Side-chain replacements in a nanobody against a Microvirga protein

The target is the RNA polymerase alpha subunit C-terminal domain-containing protein from Microvirga.

Target sequence: MHKGLFEDCEGPIRGLRLPLNAWNALDRENITTLAQLVAIADQVERLPGIGVKTALAIRTELDRIALLDARSA

Starting nanobody, numbered sequentially along the chain: QVKLEESGGGLVQAGGSLRLSCAASGRTEDIYLLGWFRQTPGKERELVAAIPRFSGSTHYADSVKGRFTISRDNAKSTVYLQMNSLKPEDTAVYYCAAFVPGEGLKYWGPGTQVTVSS

In silico complex, binder last:
């Protein structure tokens, strides 16, 4: 059952939608909060299992959430 | 622990330009979005422009697209709003805001008045 590995899904950090392999890599590194993810997001591709495409997806999703936060203000 | 201070507001004739500045101090490394909002009396604040931290995708309200430009100087912890082709309906108090990860963590400046006369 590997369908959806590259499709965005919800995970432990509320509001984010990321590929399953991104969630697995974050979990392995004990990154469980938005603040923790933001702190390393500039170099998130350094995490095992995260390449350039997944890193871009993570950074793009963080920007989307930030914009949603700003629009709900 | 983020402090914001706007400057550059004032009175300008329609068709004119102004450049707003917002200086951020404190724990500015925690910010994942900087934005400009505006408010007229009796109305809700509206998002004018935003610059998220990680991609180059700036965001603009439809009413200001093509006239306003948000930019950032990371070395000075400062964000700018270049406002061109100003219209009387742009008259408002303009606020700088910094958004930090975590629900409800938002920081606002005191605001700067922009008044556009016809």
């Amino acid at each position: 059952m590997h369908k959806g590995l590259f499709e965005d899904c919800e995970g432990p950090i509320r509001g984010l939608r990321l590929p399953l392999n991104a969630w697995n890599a974050l979990d392995r590194e004990n990154i469980t909060t938005l603040a923790q993810l933001v702190a390393i997001a500039d170099q998130v591709e350094r995490l095992p299992g995260i390449g350039v495409k997944t890193a871009l997806a993570i950074r793009t999703e963080l920007d989307r959430i930030a914009l949603l936060d700003a629009r709900s203000a | 622990q983020v402090k914001l201070e706007e400057s550059g507001g004032g009175l300008v004739q329609a068709g004119g330009s102004l450049r707003l500045s917002c200086a951020a101090s404190g724990r500015t490394e925690d910010i994942y979005l900087l934005g400009w909002f505006r408010q007229t009396p009796g109305k809700e604040r509206e998002l004018v422009a935003a610059i998220p931290r990680f991609s180059g995708s700036t965001h603009y309200a439809d009413s200001v697209k093509g006239r306003f430009t948000i930019s950032r100087d990371n070395a000075k912890s400062t964000v700018y709003l270049q406002m061109n082709s100003l219209k009387p309906e742009d008259t408002a108090v303009y606020y700088c805001a910094a958004f930090v990860p975590g629900e409800g963590l938002k920081y606002w400046g005191p605001g700067t008045q922009v008044t556009v006369s016809s």

All structures and binding changes described here are computational predictions, not experimental observations.

What happens when the nanobody's CDR2 changes from P to R at position 52? Predicted affinity decreases sharply. The proline rests against target D63 and L67, whereas the variant has no reliable bound pose, perhaps because arginine is too long for this spot.

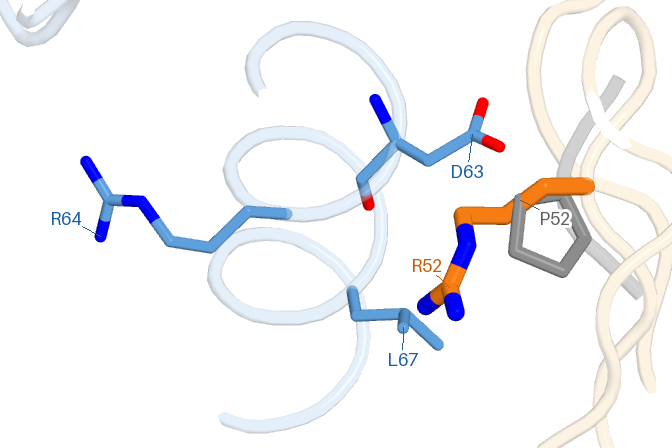
P to R at position 52, overlaid on the parent's pose, with the old side chain gray, the new one orange and target D63, R64 and L67 blue. The close-ups each come from a single predicted structure, whose polar contacts are dashed; the description keeps to bonds found in a majority of the models.

How does P to G at position 101, in CDR3, fare? Predicted affinity is essentially unchanged, and the parent sequence stays. Proline lies against target L34, A35 and V38, which glycine only grazes, so that packing appears dispensable.

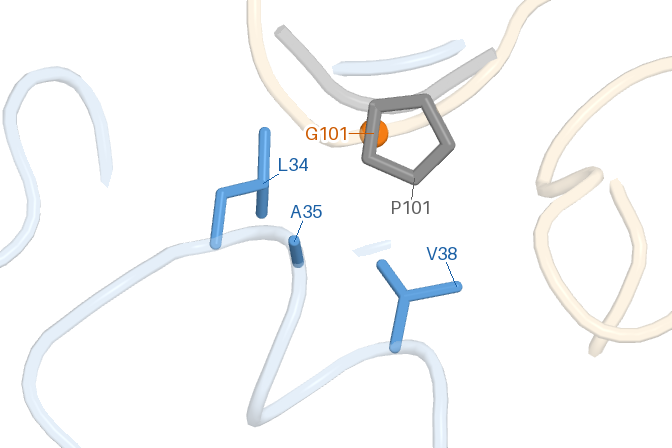
P to G at position 101, beside target L34, A35 and V38.

What about R to Q at position 53, in CDR2? The modelled interaction gets weaker. Arginine forms a salt bridge with target D42, while neutral glutamine merely brushes target D63. Losing the charge pair is the likely cost.

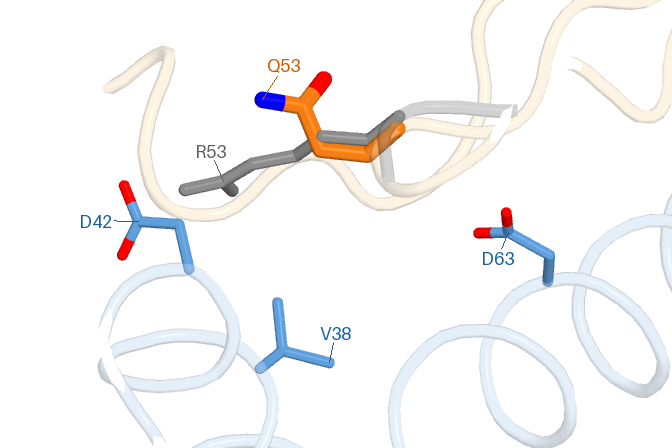
R to Q at position 53, with target V38, D42 and D63.

What does Y to F at position 32, in CDR1, do? It is computed to be strongly unfavorable. Tyrosine touches target V38 and A66 and hydrogen-bonds to target D69. Phenylalanine lacks only the hydroxyl, yet the variant cannot be placed with confidence, suggesting that this bond matters.

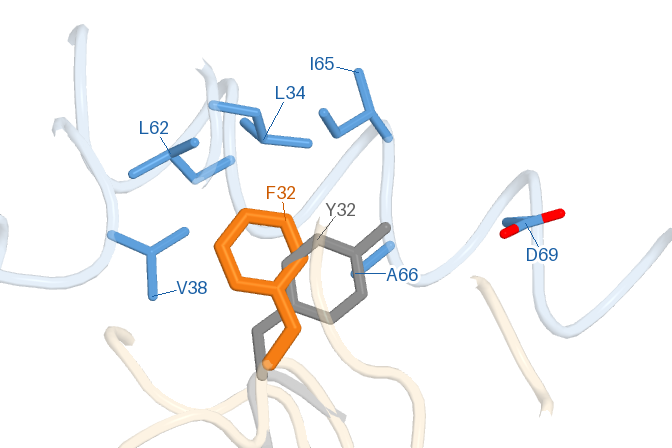
Y to F at position 32, near target V38, A66 and D69.

How does Y to N at position 32 compare with the parent sequence? Predicted affinity drops steeply. Of tyrosine's partners, asparagine keeps only target A66 and is probably too short to reach D69. Binder F54 also loses target V38, and binder F99 loses target A70 and A73.

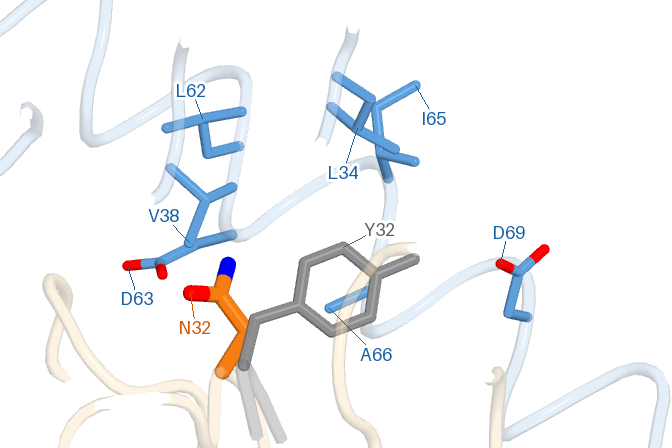
Y to N at position 32, near target V38, A66 and D69.

What follows from L to R at position 33, in CDR1? The modelled interaction gets much weaker. Leucine covers target A66, L67 and A70, a nonpolar helical patch that probably accommodates a charge poorly. No dependable pose emerges with arginine.

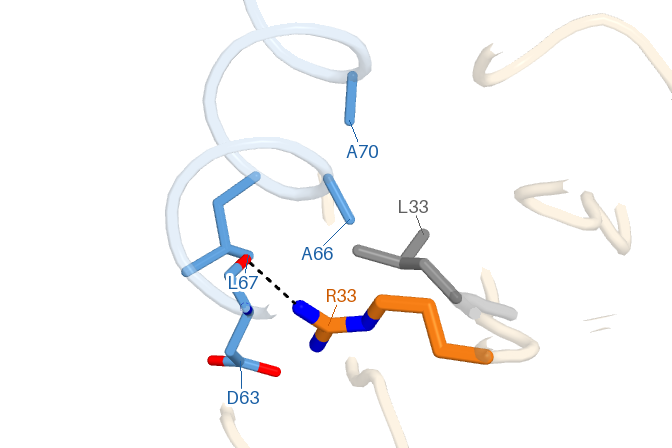
L to R at position 33, facing target A66, L67 and A70.

Does Y to W at position 32 help or hurt? Predicted affinity decreases greatly. Tryptophan keeps target V38 and A66 and adds L34, L62 and I65, but lacks the bond to target D69. Binder F54 and F99 also lose contacts, so the larger ring may unsettle its neighbors.

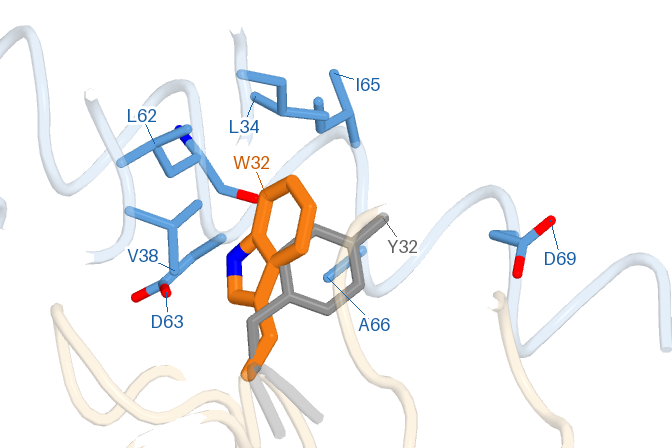
Y to W at position 32, among target L34, V38, L62, I65 and A66.

What is the effect of F to N at position 99, in CDR3? The replacement is computed to be unfavorable. The ring lies along target D69, A70 and A73, whereas asparagine only skims the helix. Binder L105 picks up target A73, apparently without making up for the lost ring.

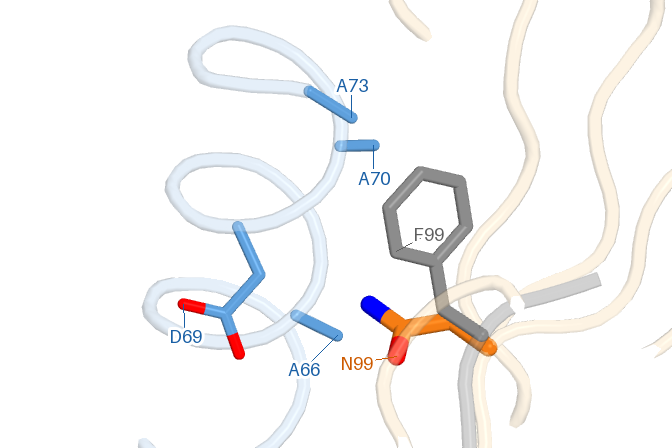
F to N at position 99, with target A66, D69, A70 and A73.

How does P to M at position 101 turn out? The modelled interaction becomes far weaker. Methionine trades target A35 for L62 and I65, while binder Y32 loses target A66 and its bond to D69. Since glycine is tolerated here, crowding of Y32 is a likelier cause than the absence of proline.

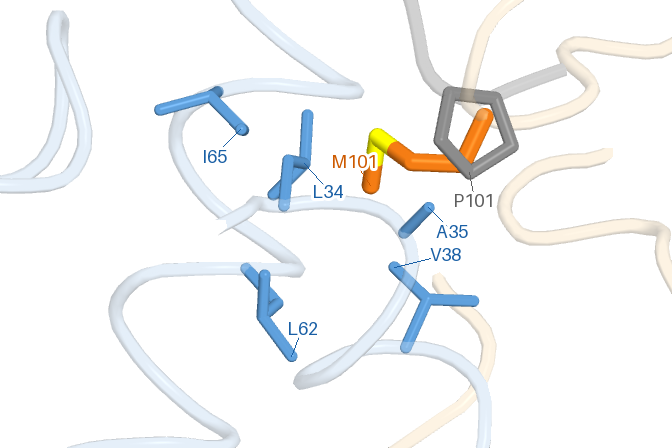
P to M at position 101, with target L34, A35, V38, L62 and I65.

What comes of F to Y at position 99? Predicted affinity falls sharply. The new tyrosine hydrogen-bonds to target D69 and shifts from target A70 and A73 to A66, while binder Y32 loses its own bond to D69. The tyrosines may be competing for one partner.

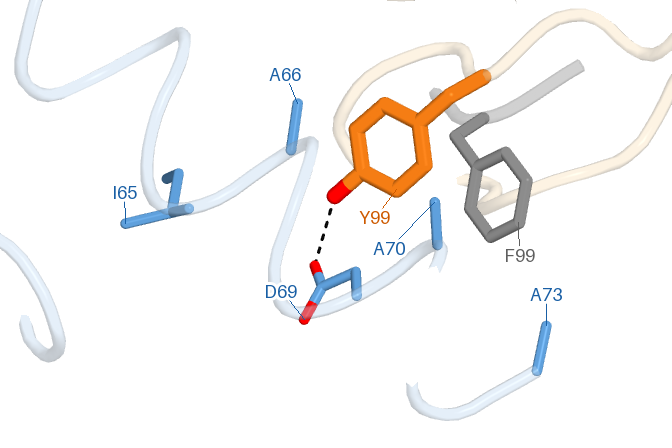
F to Y at position 99, with target A66, D69, A70 and A73.

What if the replacement is Y to E at position 32? It is computed to be highly unfavorable. Glutamate touches target L62 and A66 but loses the bond to target D69. It also sits near target D63, where like charges probably repel.

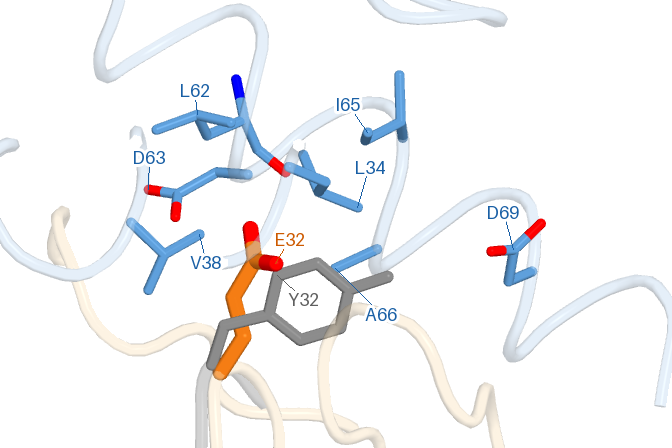
Y to E at position 32, near target L62, D63, A66 and D69.

And Y to Q at position 32? Predicted affinity decreases, though less than with glutamate. Glutamine also touches target L62 and A66, but hydrogen-bonds to target D63. That may partly offset the missing bond to target D69 and the packing lost by binder F54 and F99.

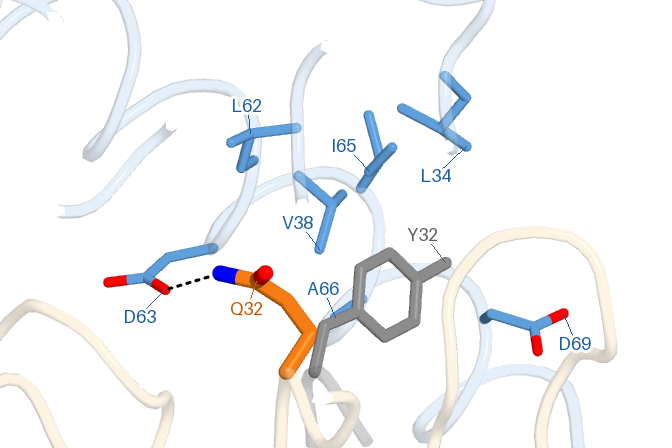
Y to Q at position 32, near target L62, D63, A66 and D69.

How does the design respond to F to G at position 54, in CDR2? The modelled interaction gets much weaker. The ring nestles among target V38, A41, D42, R59 and L62, with a backbone hydrogen bond to target D63. Glycine yields no trustworthy pose, suggesting that the ring is an anchor.

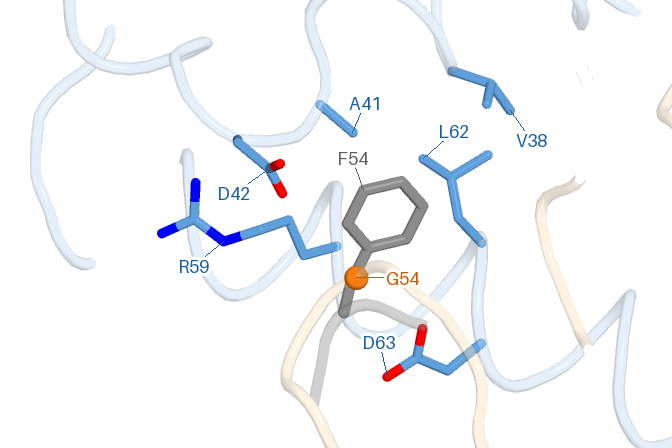
F to G at position 54, among target V38, A41, D42, R59, L62 and D63.

What does Y to R at position 32 bring? It brings a large decrease in predicted affinity. Arginine could in principle pair with target D69, tyrosine's hydrogen-bond partner, but the variant's placement is too uncertain for contacts to explain the result.

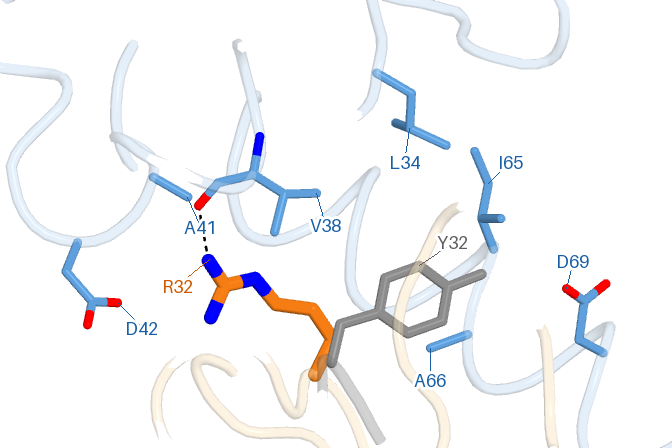
Y to R at position 32, near target V38, D42, A66 and D69.

Does L to M at position 33 make a difference? The replacement is computed to be unfavorable. Methionine meets the same target A66, L67 and A70, but binder L47 loses target R71 and binder H59 loses target L67. Despite new contacts from binder R53 and F54, branched leucine seems the better fit.

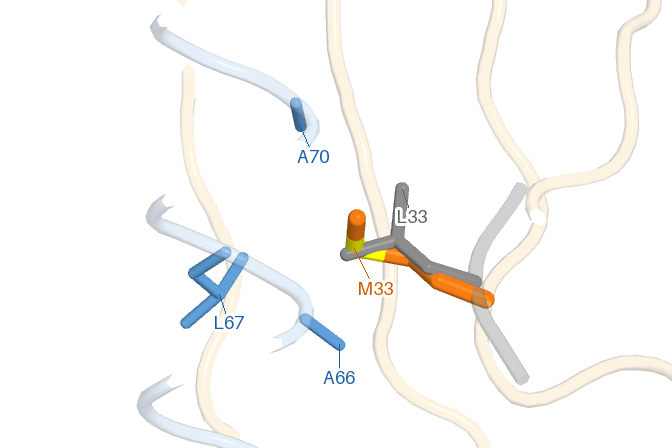
L to M at position 33, facing target A66, L67 and A70.

Where does P to S at position 52 lead? Predicted affinity drops steeply. Serine hydrogen-bonds to target D63 but gives up target L67, and binder L47, F54 and H59 lose contacts too. Taken with the arginine variant, this suggests that proline's compact, rigid ring holds CDR2 in shape.

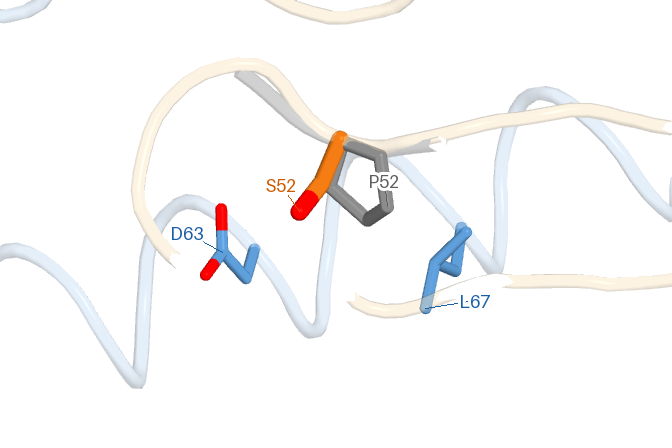
P to S at position 52, beside target D63 and L67.

What happens with E to P at position 103, in CDR3? Predicted affinity increases, and this variant becomes the parent sequence. Neither residue touches the target consistently, so contacts do not explain the gain. Proline might stiffen the loop, or removing a negative charge might help near an acidic surface.

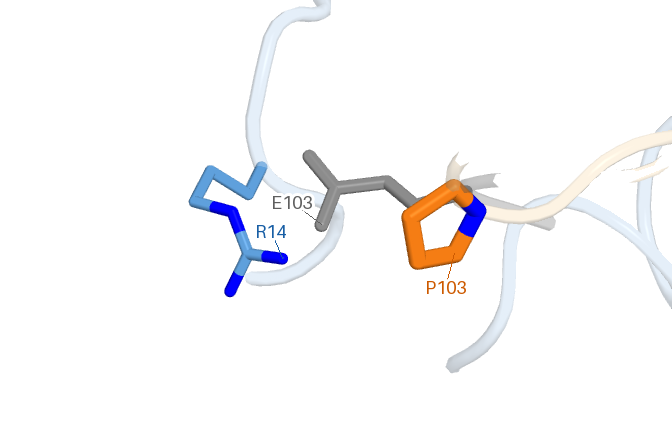
E to P at position 103, shown with target R14.

How does S to V at position 55, in CDR2, fare? The modelled interaction gets stronger, and the replacement joins P103 in the parent sequence. Valine gives up serine's side-chain hydrogen bond to target D63, keeps the backbone one and settles against target R59 and T60. Binder G56 gains a backbone bond to D63 as well, and these additions plausibly outweigh the loss.

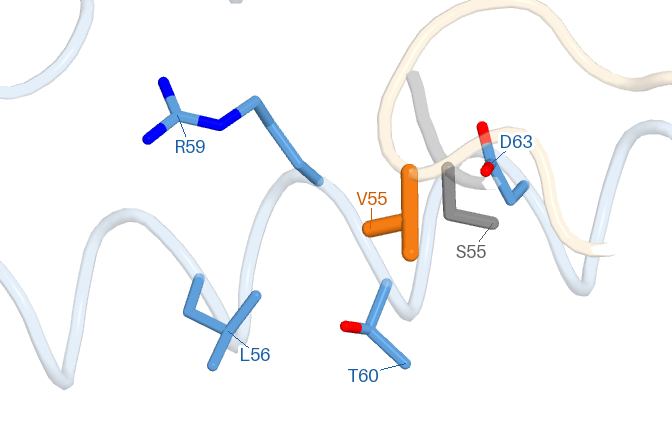
S to V at position 55, with target L56, R59, T60 and D63.

What does F to G at position 54 do in this updated parent sequence? It is again computed to be strongly unfavorable. Glycine only grazes target D42, leaving the ring's other partners behind, so the retained replacements apparently cannot stand in for that packing.

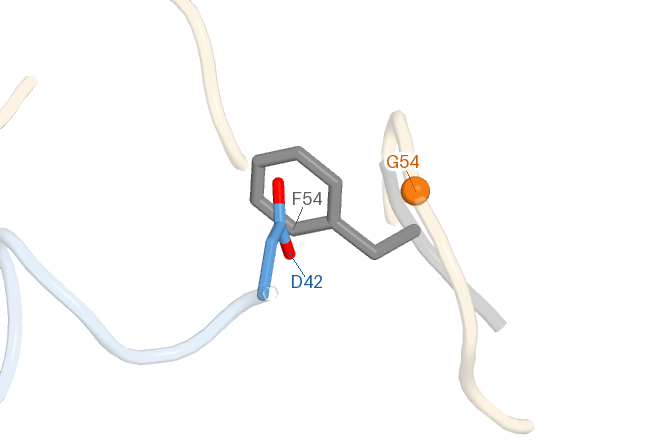
F to G at position 54, with the parent overlaid on the variant's pose near target D42.

The best design overall carries E to P at position 103 and S to V at position 55. Its predicted affinity is much higher than that of the starting nanobody, and its interface is modelled with confidence.

Final sequence: QVKLEESGGGLVQAGGSLRLSCAASGRTEDIYLLGWFRQTPGKERELVAAIPRFVGSTHYADSVKGRFTISRDNAKSTVYLQMNSLKPEDTAVYYCAAFVPGPGLKYWGPGTQVTVSS

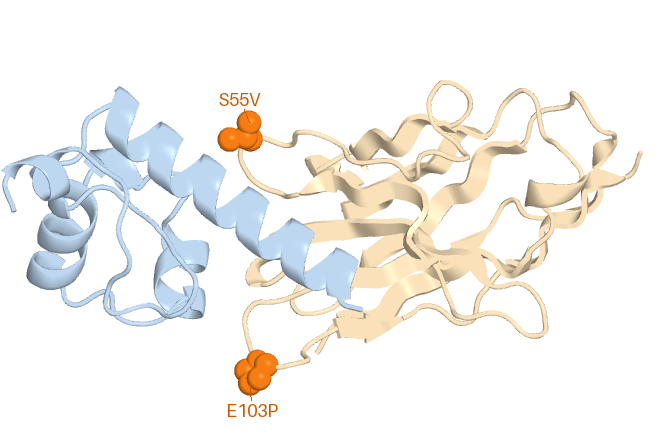
The whole final complex, with the target pale blue, the binder pale orange and the side chains that differ from the start as orange spheres.

The predictions favor a binder that covers the target's nonpolar helical surface while pairing with the acidic residues around it. In CDR1, that means Y32, whose hydroxyl reaches target D69, and branched, nonpolar L33 over target A66, L67 and A70. In CDR2, it means rigid P52, positive R53 opposite target D42, aromatic F54 and small, nonpolar V55, with the loop's backbone bonded to target D63. In CDR3, the preference is for phenylalanine at 99, a compact residue at 101 and, for less certain reasons, proline at 103.

The same predictions argue against replacing binder Y32, putting arginine at 33 or 52, removing the ring at 54 or 99, and adding a hydroxyl at 99 or a long side chain at 101. Extra contacts do not raise predicted affinity here when they cost the bond between binder Y32 and target D69.